Designing an antibody Fv against the toxin ParE1/3/4

The target is ParE1/3/4, a toxin from Alcaligenaceae. The site is a mostly helical surface with an adjoining strand near the N-terminus.

Target sequence: MTVRTIAPHRHAIADVDDIICYYREQAGTTVAENFAIEIDEAYARLKQHPNIGSPRPALDLDIEGIKSWALKRFPHQIFYEIQNDHVELWRILHPRRDITQVTLSRQRFQ

Starting Fv: VH: QITLKESGPTLVKPTQTLTLTCTFSGFLLDEYTDPVSWIRQPPGKALEWLALIFLNNVKVNNPSLKSRLTVTKDTSKNQVVLTMTNMDPVDTATYYCARYDAHIGLEYWGQGTLVTVSS VL: DIQMTQSPSSLSTSVGDRVTITCRASQGISNFLAWYQQKPGKAPKLLIYEASSLQSGVASRFSGSGSGTDFTFTISSLQPEDVATYFCQQDSSYPWTFGQGTKLEIK

A model of the two together, with the target as the first chain:
Amino acid sequence: MTVRTIAPHRHAIADVDDIICYYREQAGTTVAENFAIEIDEAYARLKQHPNIGSPRPALDLDIEGIKSWALKRFPHQIFYEIQNDHVELWRILHPRRDITQVTLSRQRFQ
Amino acid sequence: QITLKESGPTLVKPTQTLTLTCTFSGFLLDEYTDPVSWIRQPPGKALEWLALIFLNNVKVNNPSLKSRLTVTKDTSKNQVVLTMTNMDPVDTATYYCARYDAHIGLEYWGQGTLVTVSS
Amino acid sequence: DIQMTQSPSSLSTSVGDRVTITCRASQGISNFLAWYQQKPGKAPKLLIYEASSLQSGVASRFSGSGSGTDFTFTISSLQPEDVATYFCQQDSSYPWTFGQGTKLEIK
Repeated sequence: MTVRTIAPHRHAIADVDDIICYYREQAGTTVAENFAIEIDEAYARLKQHPNIGSPRPALDLDIEGIKSWALKRFPHQIFYEIQNDHVELWRILHPRRDITQVTLSRQRFQ
Repeated sequence: QITLKESGPTLVKPTQTLTLTCTFSGFLLDEYTDPVSWIRQPPGKALEWLALIFLNNVKVNNPSLKSRLTVTKDTSKNQVVLTMTNMDPVDTATYYCARYDAHIGLEYWGQGTLVTVSS
Repeated sequence: DIQMTQSPSSLSTSVGDRVTITCRASQGISNFLAWYQQKPGKAPKLLIYEASSLQSGVASRFSGSGSGTDFTFTISSLQPEDVATYFCQQDSSYPWTFGQGTKLEIK
């Protein structure tokens, strides 16, 4: 049994909620629903093939083990870490935000 | 306005399977927002987190109970269902369902239902 | 698993007194800590979230502070209706865990 589950960190749950609310308010219900479908498809992909994400964040931000996966129809990236029994989702961020060690590491360290 | 209510049996014999239903109102379950959690409290003891379920069927179970827990949803009935196999007297507890808000936490709780496991 | 340890386990004090309860996490949890009040036969009620933010509808005599591993919950002036058990809880890492509770009584 090597199938992993998806385990979203509190901030990742908040990110999805905020993006859905944003699209519902600014672009309408259909766009918000399409984003939700895209997230579901991305989660399913990462659950099955967690190593397909880019290791670039680990190198660029000096945060060991973090990976990113770009959504296909929306500009956002999922930042995540592979654990023994689950894929831990850290954030879902728009590329225009500063993606820094501080932004990502607050969720793992004090 | 937002309410959750647990329902199911109050007495279960050892080895039986427990099924509890959480029925909620006052909010619409979005697939990706505000998941529902199950928590239990043995009499006089600390609360123990059991599981979290999103409407898109993302599920996170407490690993200490992973093989015994199943959480499912029925969106058309505004229900989340907890199934727990092979009940033992140590599983005697008040079982709660609660709504999790990612900006706040376990904000809204049901009243809880006491489940007693005894012969 | 992150263990949450509360101190003291019980406390008896007078109306008007300042009450302080501490919670220590076995690992860093940033500010992902909540405080709950639970009266006998009732579900927990959220008082403080993110270590220091007061939940809507909660009296201002309740407060929280801390980050990392050491957290403090304070009642500035104890009222008769504050008799309850108080719990801390972390949602930084799965499984989410609760402190064992502090039973507060009035002399």

Residues are numbered sequentially along each chain, not by an antibody scheme. Every structure here is predicted, and every binding outcome is inferred from those predictions rather than measured.

1. How does heavy-chain D30N+Y32K compare with the start? In CDR-H1, Asp30 has no steady contact, while Tyr32 lies against target Val16, Ile20, Ala36, Ile39 and Asp40 and hydrogen-bonds to Ala36's backbone. Result: The mutant ranks better and becomes the running best. Neither new residue holds a contact, and heavy-chain Thr33 stops packing against target Asp17, so the contacts do not explain the gain.

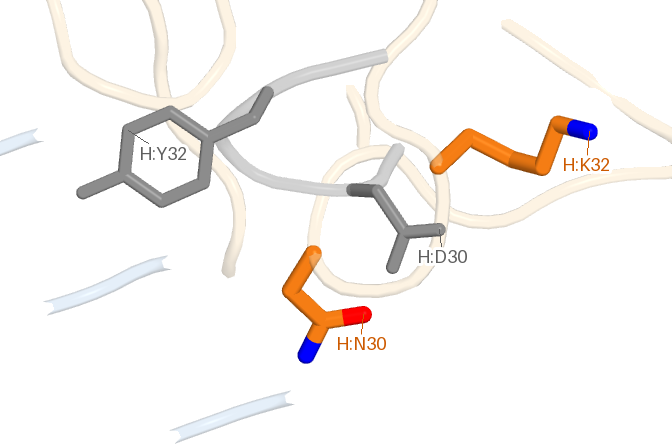
Heavy-chain D30N+Y32K, with the old binder overlaid on the new pose: old side chains are gray, new ones orange, and target residues (none close enough here) blue. Throughout, dashed lines are the polar contacts of just the one model drawn; some don't hold up in repeat predictions, and the text doesn't count them.

2. What does heavy-chain K59V+Y100W do? Lys59 in CDR-H2 grazes target Thr5 and Ile6, and Tyr100 in CDR-H3 grazes target Arg10 and Ile13. Result: It ranks far worse than the running best and is dropped. The complex cannot be modelled with confidence, which leaves the cause unclear.

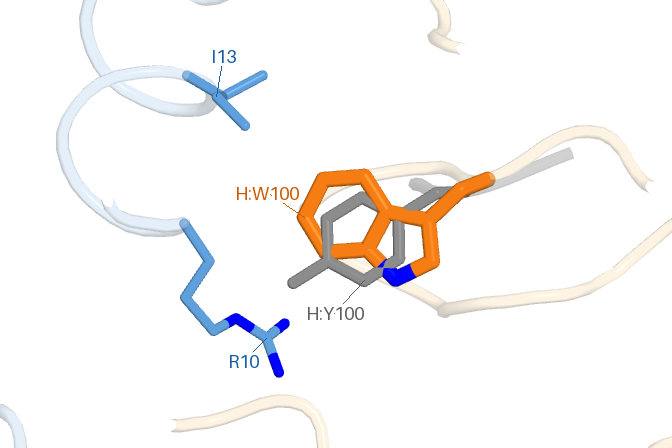
Heavy-chain Y100W beside target Arg10 and Ile13.

3. How does heavy-chain P35Q+V58F fare? Pro35 in CDR-H1 just reaches target Ile13, while Val58 in CDR-H2 rests on target Ile6, Pro8 and Tyr43. Result: It ranks higher, and both mutations are kept. Gln35 packs against target Ile13, and Phe58 covers target Ile6, Asp40, Tyr43 and Ala44. Heavy-chain Phe54 trades target Ile13 for Ile6 and Tyr43. The larger side chains probably cover this largely hydrophobic patch more fully, though their effects cannot be separated.

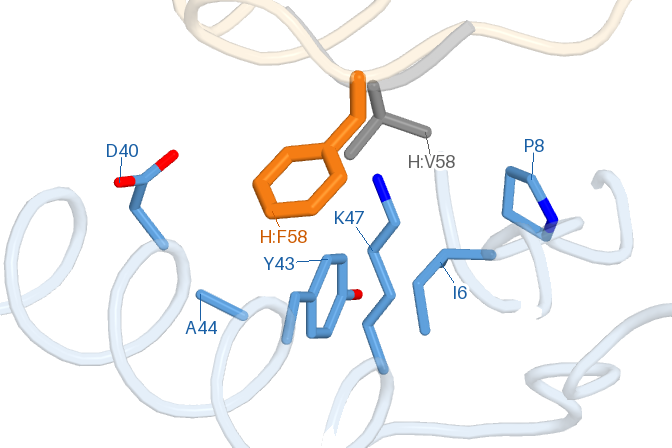
Heavy-chain V58F among target Ile6, Pro8, Asp40, Tyr43 and Ala44.

4. What follows from heavy-chain K32Y+V60Y? Lys32 now touches target Ala36, and Val60 in CDR-H2 touches target Ala7. Result: The rank is about the same, so the running best stays. Tyr32 keeps the same partner, while Tyr60 adds target Thr5 and His86, apparently to little benefit.

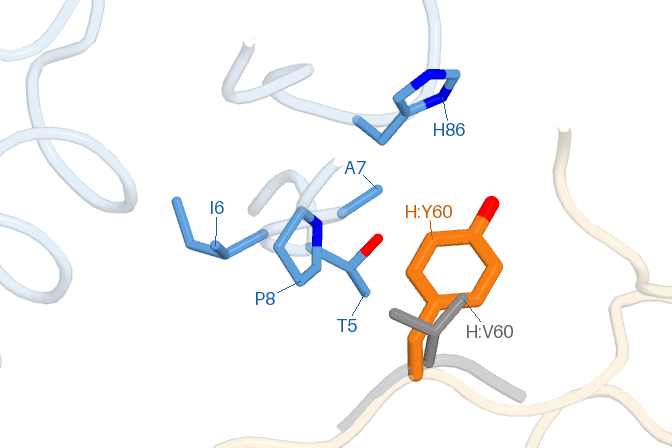
Heavy-chain V60Y near target Thr5, Ala7 and His86.

5. Where does heavy-chain K32Y+K59S+H103K rank? Lys32 meets target Ala36, and Lys59 brushes target Ile6. His103 in CDR-H3 rests on target Ala14 and hydrogen-bonds to Asp18. Result: This mutant is expected to be a stronger binder and becomes the running best. Tyr32 spans target Ala36, Ile37 and Asp40, while Ser59 remains peripheral. Lys103 keeps target Ala14 and forms a salt bridge with Asp18, and the backbone of heavy-chain Asn56 gains a hydrogen bond to target Asp40. The new charge pair plausibly helps, but no mutation is tested alone.

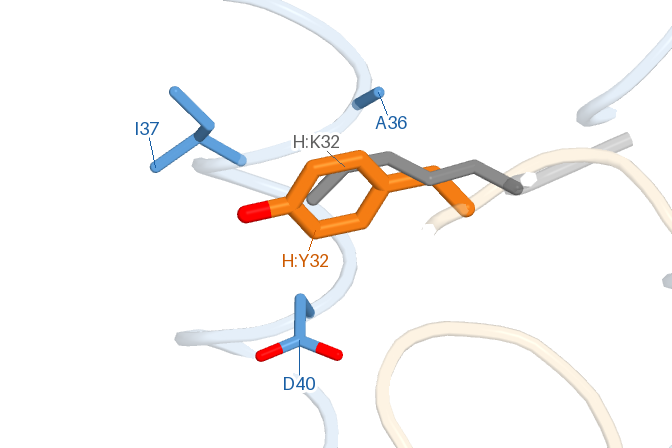
Heavy-chain K32Y beside target Ala36, Ile37 and Asp40.

6. What is the effect of heavy-chain N56R+F58N? In CDR-H2, the Asn56 backbone bonds to target Asp40, and Phe58 covers target Ile6, Asp40, Tyr43 and Ala44. Result: The pair is predicted to be harmless but is not adopted. Arg56 only skims target Asp40, while Asn58 hydrogen-bonds to it, perhaps offsetting the lost ring.

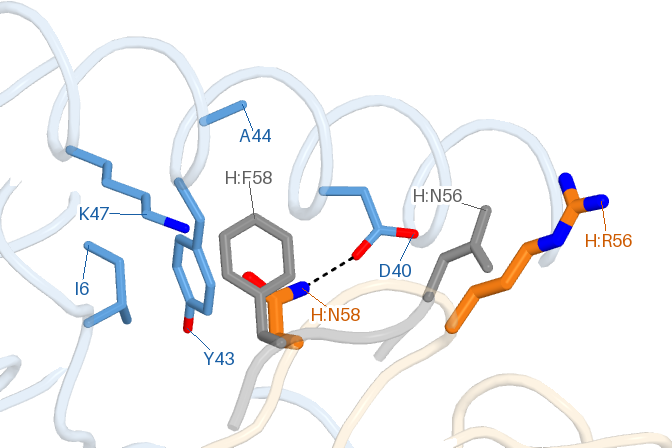
Heavy-chain N56R+F58N near target Ile6, Asp40 and Tyr43.

7. How does heavy-chain F58I + light-chain D91Q compare? Phe58 covers the patch around target Tyr43, and Asp91 in CDR-L3 lies against target Arg10 in a salt bridge. Result: It ranks far lower and is discarded. Ile58 hardly reaches target Asp40 and Tyr43, and Gln91 hardly reaches target Arg10. Losing both the packing and a charge partner probably weakens two parts of the interface at once.

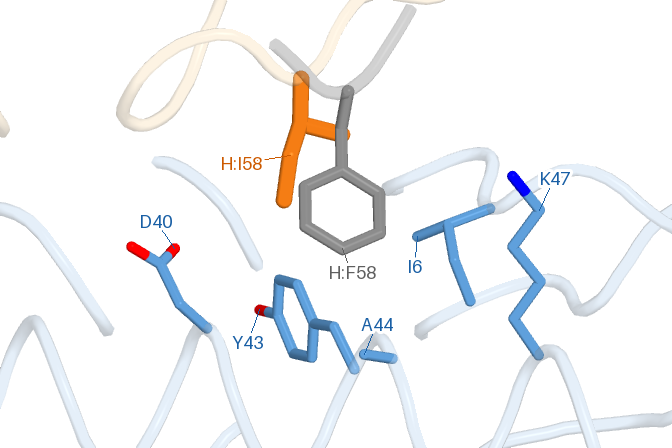
Heavy-chain F58I near target Ile6, Asp40, Tyr43 and Ala44.

8. What happens with heavy-chain A102I + light-chain S30L? Ala102 in CDR-H3 sits on target Ile13 and Ala14, its backbone bonded to target Arg10. Ser30 in CDR-L1 touches target Gln110. Result: A much weaker binder is expected, and the running best stands. Ile102 keeps alanine's contacts, but Leu30 has no steady partner, and the salt bridge to target Asp18 and hydrogen bond to target Asp40 disappear. Extra bulk at heavy-chain 102 may shift the surrounding loops.

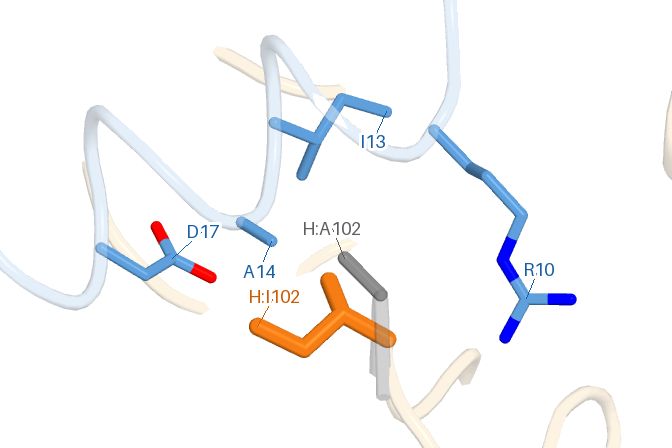
Heavy-chain A102I beside target Arg10, Ile13, Ala14 and Asp17.

9. How does heavy-chain N56G+F58D + light-chain Y94L fare? Asn56 bonds to target Asp40, and Phe58 covers the adjacent patch. Tyr94 in CDR-L3 lies on target Ala7 and Pro8, hydrogen-bonding to the latter's backbone. Result: The mutant ranks worse and is set aside. Gly56 loses contact, Leu94 retains only target Ala7, and Asp58 sits close to target Asp40. Repulsion between these acids and the lost hydrogen bonds may all contribute.

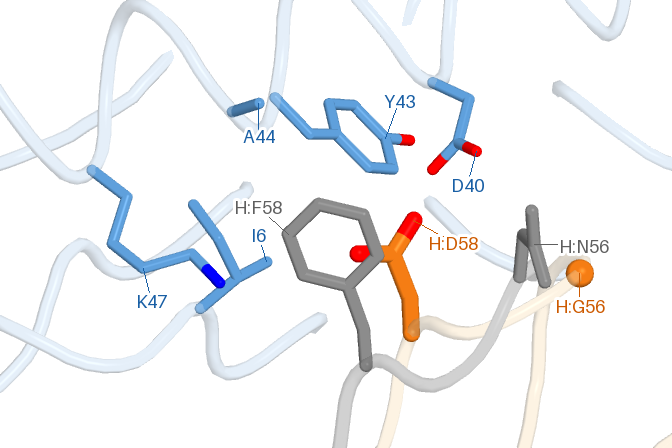
Heavy-chain N56G+F58D near target Asp40, Tyr43 and Lys47.

10. What does heavy-chain Q35P+S59P do? Gln35 packs against target Ile13, and Ser59 lightly touches target Thr5 and Ile6. Result: The pair is predicted to be harmful and is not kept. Pro35 scarcely reaches target Ile13, Pro59 has no steady contact, and heavy-chain Phe54, Leu55 and Asn56 each lose one. Proline restricts the backbone and lacks an amide hydrogen, so it may distort CDR-H2.

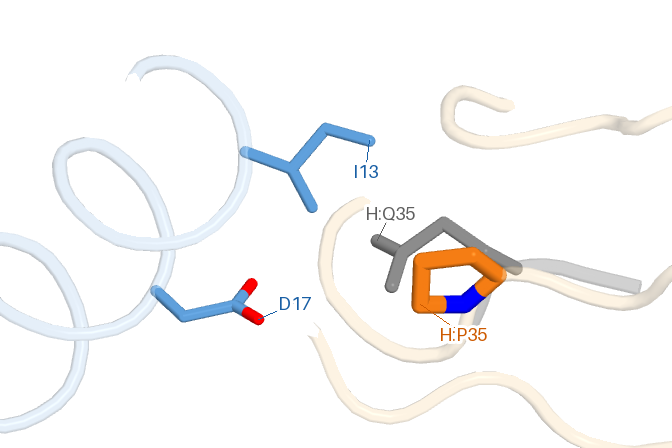
Heavy-chain Q35P beside target Ile13 and Asp17.

11. Where does heavy-chain N56R+V60I + light-chain S93G rank? Asn56 bonds to target Asp40, Val60 touches target Ala7, and Ser93 in CDR-L3 has no steady partner. Result: It ranks about level with the running best, which stays. Ile60 adds target Thr5, and Gly93 remains out of contact. Arg56 keeps the hydrogen bond, probably because that bond uses its backbone.

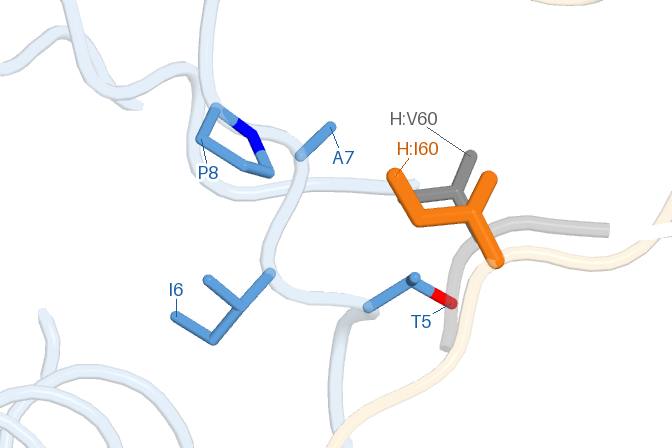
Heavy-chain V60I alongside target Thr5, Ile6, Ala7 and Pro8.

12. What comes of light-chain S30T+Y94R? Ser30 touches target Gln110, while Tyr94 lies on target Ala7 and Pro8 and bonds to the backbone there. Result: It ranks far worse and is dropped. No reliable pose emerges, so the new contacts are unknown. A flexible, charged arginine may be a poor substitute for a ring on these nonpolar residues.

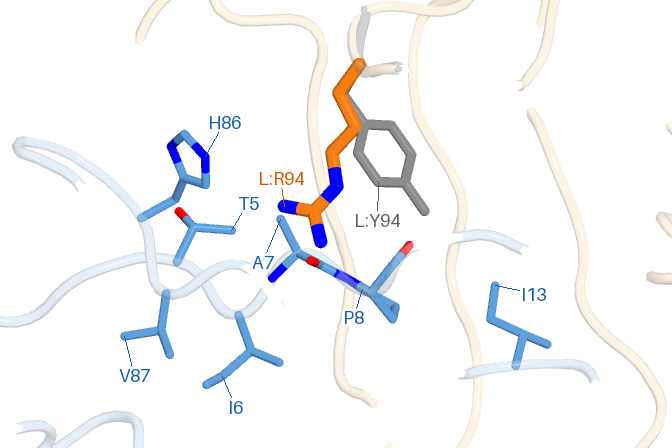
Light-chain Y94R, overlaid on the earlier design's pose, near target Ala7, Pro8 and Ile13.

13. How does heavy-chain Y32W+A102W compare? Tyr32 spans target Ala36, Ile37 and Asp40, and Ala102 contacts target Arg10, Ile13 and Ala14. Result: The mutations are predicted to be very harmful, and neither is kept. Trp32 loses target Ile37, and Trp102 loses target Ile13. The bonds to target Asp18 and Asp40 vanish as in mutant 8, again suggesting limited room at heavy-chain 102.

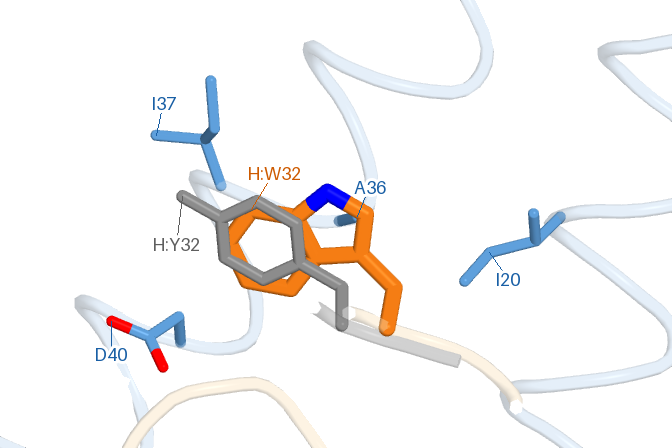
Heavy-chain Y32W beside target Ile20, Ala36, Ile37 and Asp40.

14. What is the effect of heavy-chain Y100F + light-chain I29R? Tyr100 grazes target Arg10 and Ile13, and Ile29 in CDR-L1 grazes target Gln110. Result: The rank hardly moves, and the running best is unchanged. Arg29 meets target Phe109. Target Arg10 gains packing from Phe100 and a backbone hydrogen bond from heavy-chain Ile104, but loses its salt bridge with light-chain Glu50. These changes may cancel out.

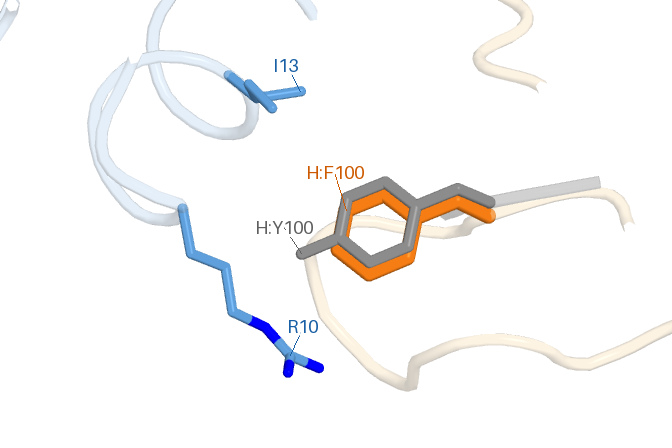
Heavy-chain Y100F beside target Arg10 and Ile13.

15. What happens with heavy-chain F54T+K103H + light-chain S30Y? Phe54 in CDR-H2 nestles against target Ile6, Pro8 and Tyr43, Lys103 contacts target Ala14 and Asp18, and Ser30 touches target Gln110. Result: This mutant ranks far lower and is discarded. Thr54 only brushes target Pro8 and Ile13, His103 replaces the salt bridge with a hydrogen bond, and Tyr30 keeps serine's partner. The lost aromatic packing and charge pair are the likely costs.

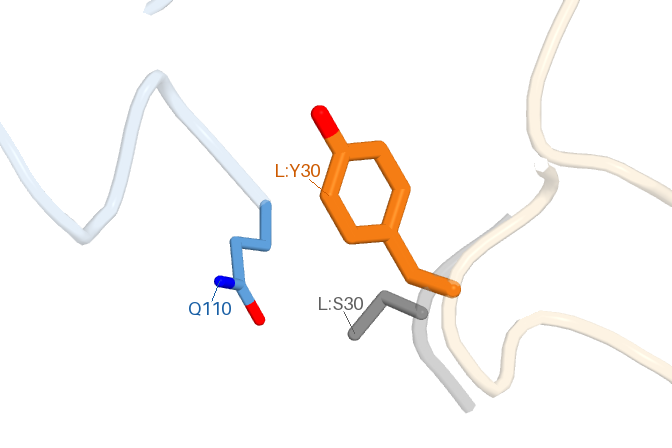
Light-chain S30Y beside target Gln110.

16. How does heavy-chain Q35P+K103G fare? Gln35 rests on target Ile13, while Lys103 lies over target Ala14 and pairs with Asp18. Result: It is expected to be a far weaker binder, so the running best remains. Its pose is too uncertain to read, though glycine has no side chain with which to keep the salt bridge.

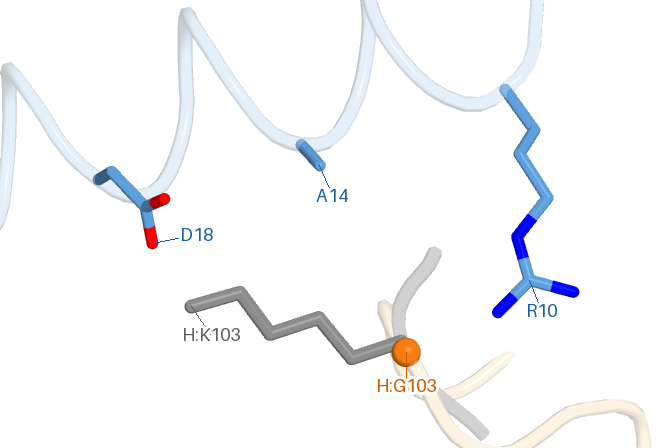
Heavy-chain K103G, overlaid on the earlier design's pose, near target Arg10, Ala14 and Asp18.

17. Where does heavy-chain Q35P+F58V+K103H, which restores three starting residues, rank? Gln35 touches target Ile13, Phe58 covers the patch around target Tyr43, and Lys103 pairs with target Asp18. Result: It ranks lower and is not adopted. Pro35 and Val58 make only glancing contacts, while His103 hydrogen-bonds to target Asp18 and, through its backbone, to Arg10. This suggests that the three replaced residues are useful as a group.

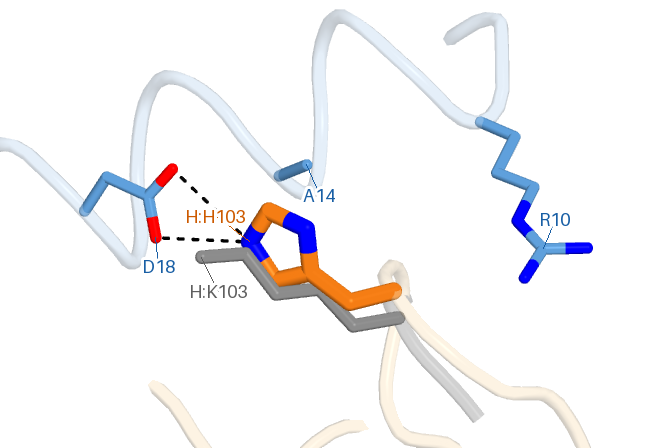
Heavy-chain K103H near target Arg10, Ala14 and Asp18.

18. What does heavy-chain N56R+F58Q do? Asn56 bonds to target Asp40, and Phe58 covers target Ile6, Asp40, Tyr43 and Ala44. Result: It ranks about the same, leaving the running best in place. Arg56 only skims target Asp40, but Gln58 hydrogen-bonds to target Asp40 and Lys47 and leans on Tyr43. As in mutant 6, polar bonds seem able to stand in for ring packing.

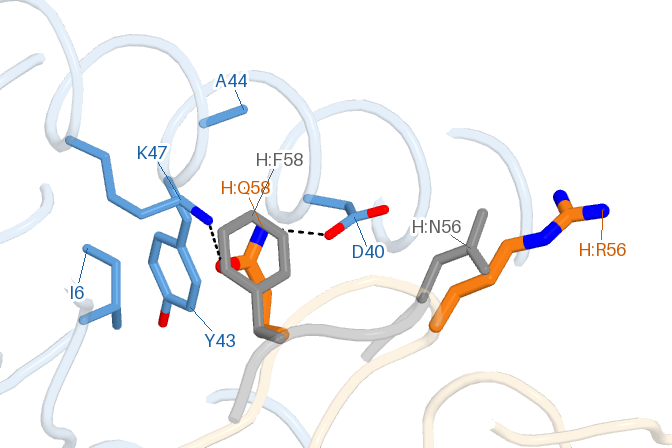
Heavy-chain N56R+F58Q near target Asp40, Tyr43 and Lys47.

The best design overall is mutant 5, which ranks far better than the start and has a confidently predicted interface. It carries heavy-chain D30N+P35Q+V58F+K59S+H103K, with heavy-chain Tyr32 restored and the light chain unchanged.

Final Fv: VH: QITLKESGPTLVKPTQTLTLTCTFSGFLLNEYTDQVSWIRQPPGKALEWLALIFLNNFSVNNPSLKSRLTVTKDTSKNQVVLTMTNMDPVDTATYYCARYDAKIGLEYWGQGTLVTVSS VL: DIQMTQSPSSLSTSVGDRVTITCRASQGISNFLAWYQQKPGKAPKLLIYEASSLQSGVASRFSGSGSGTDFTFTISSLQPEDVATYFCQQDSSYPWTFGQGTKLEIK

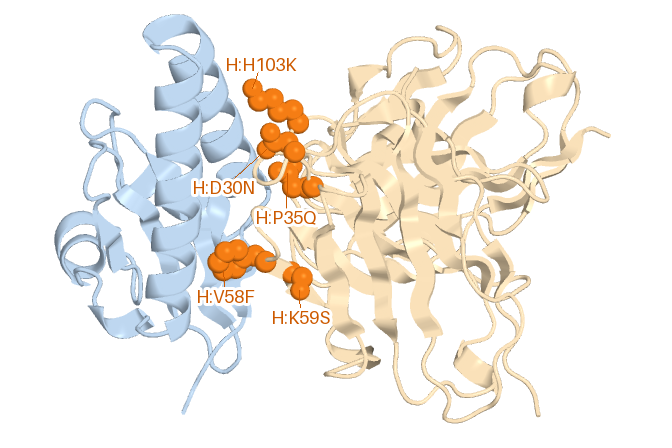
The whole final complex, with the target pale blue, the binder pale orange and side chains that differ from the start as orange spheres.

What does this target want from a binder? Since every mutant combines mutations, the preferences at single positions are inferences. On the patch around target Ile6, Pro8 and Tyr43, the predictions favor aromatic rings: heavy-chain Phe54 and Phe58, with light-chain Tyr94 over target Ala7 and Pro8. A neutral amide that bonds to target Asp40 also serves at heavy-chain 58, at least alongside N56R.

Along the helix from target Arg10 to Asp18, they favor complementary charges and a close fit. Light-chain Asp91 and Glu50 pair with target Arg10, though the Glu50 bridge appears replaceable, and heavy-chain Lys103 pairs with target Asp18. Heavy-chain Gln35 and the small Ala102 cover target Ile13.

The predictions tolerate larger side chains at heavy-chain 60. They disfavor combinations that put bulk at heavy-chain 102, proline at heavy-chain 35, or an acid or a branched aliphatic residue at heavy-chain 58. Also disfavored are heavy-chain K59V+Y100W and the combinations that give up heavy-chain Phe54 or Lys103, or light-chain Asp91 or Tyr94.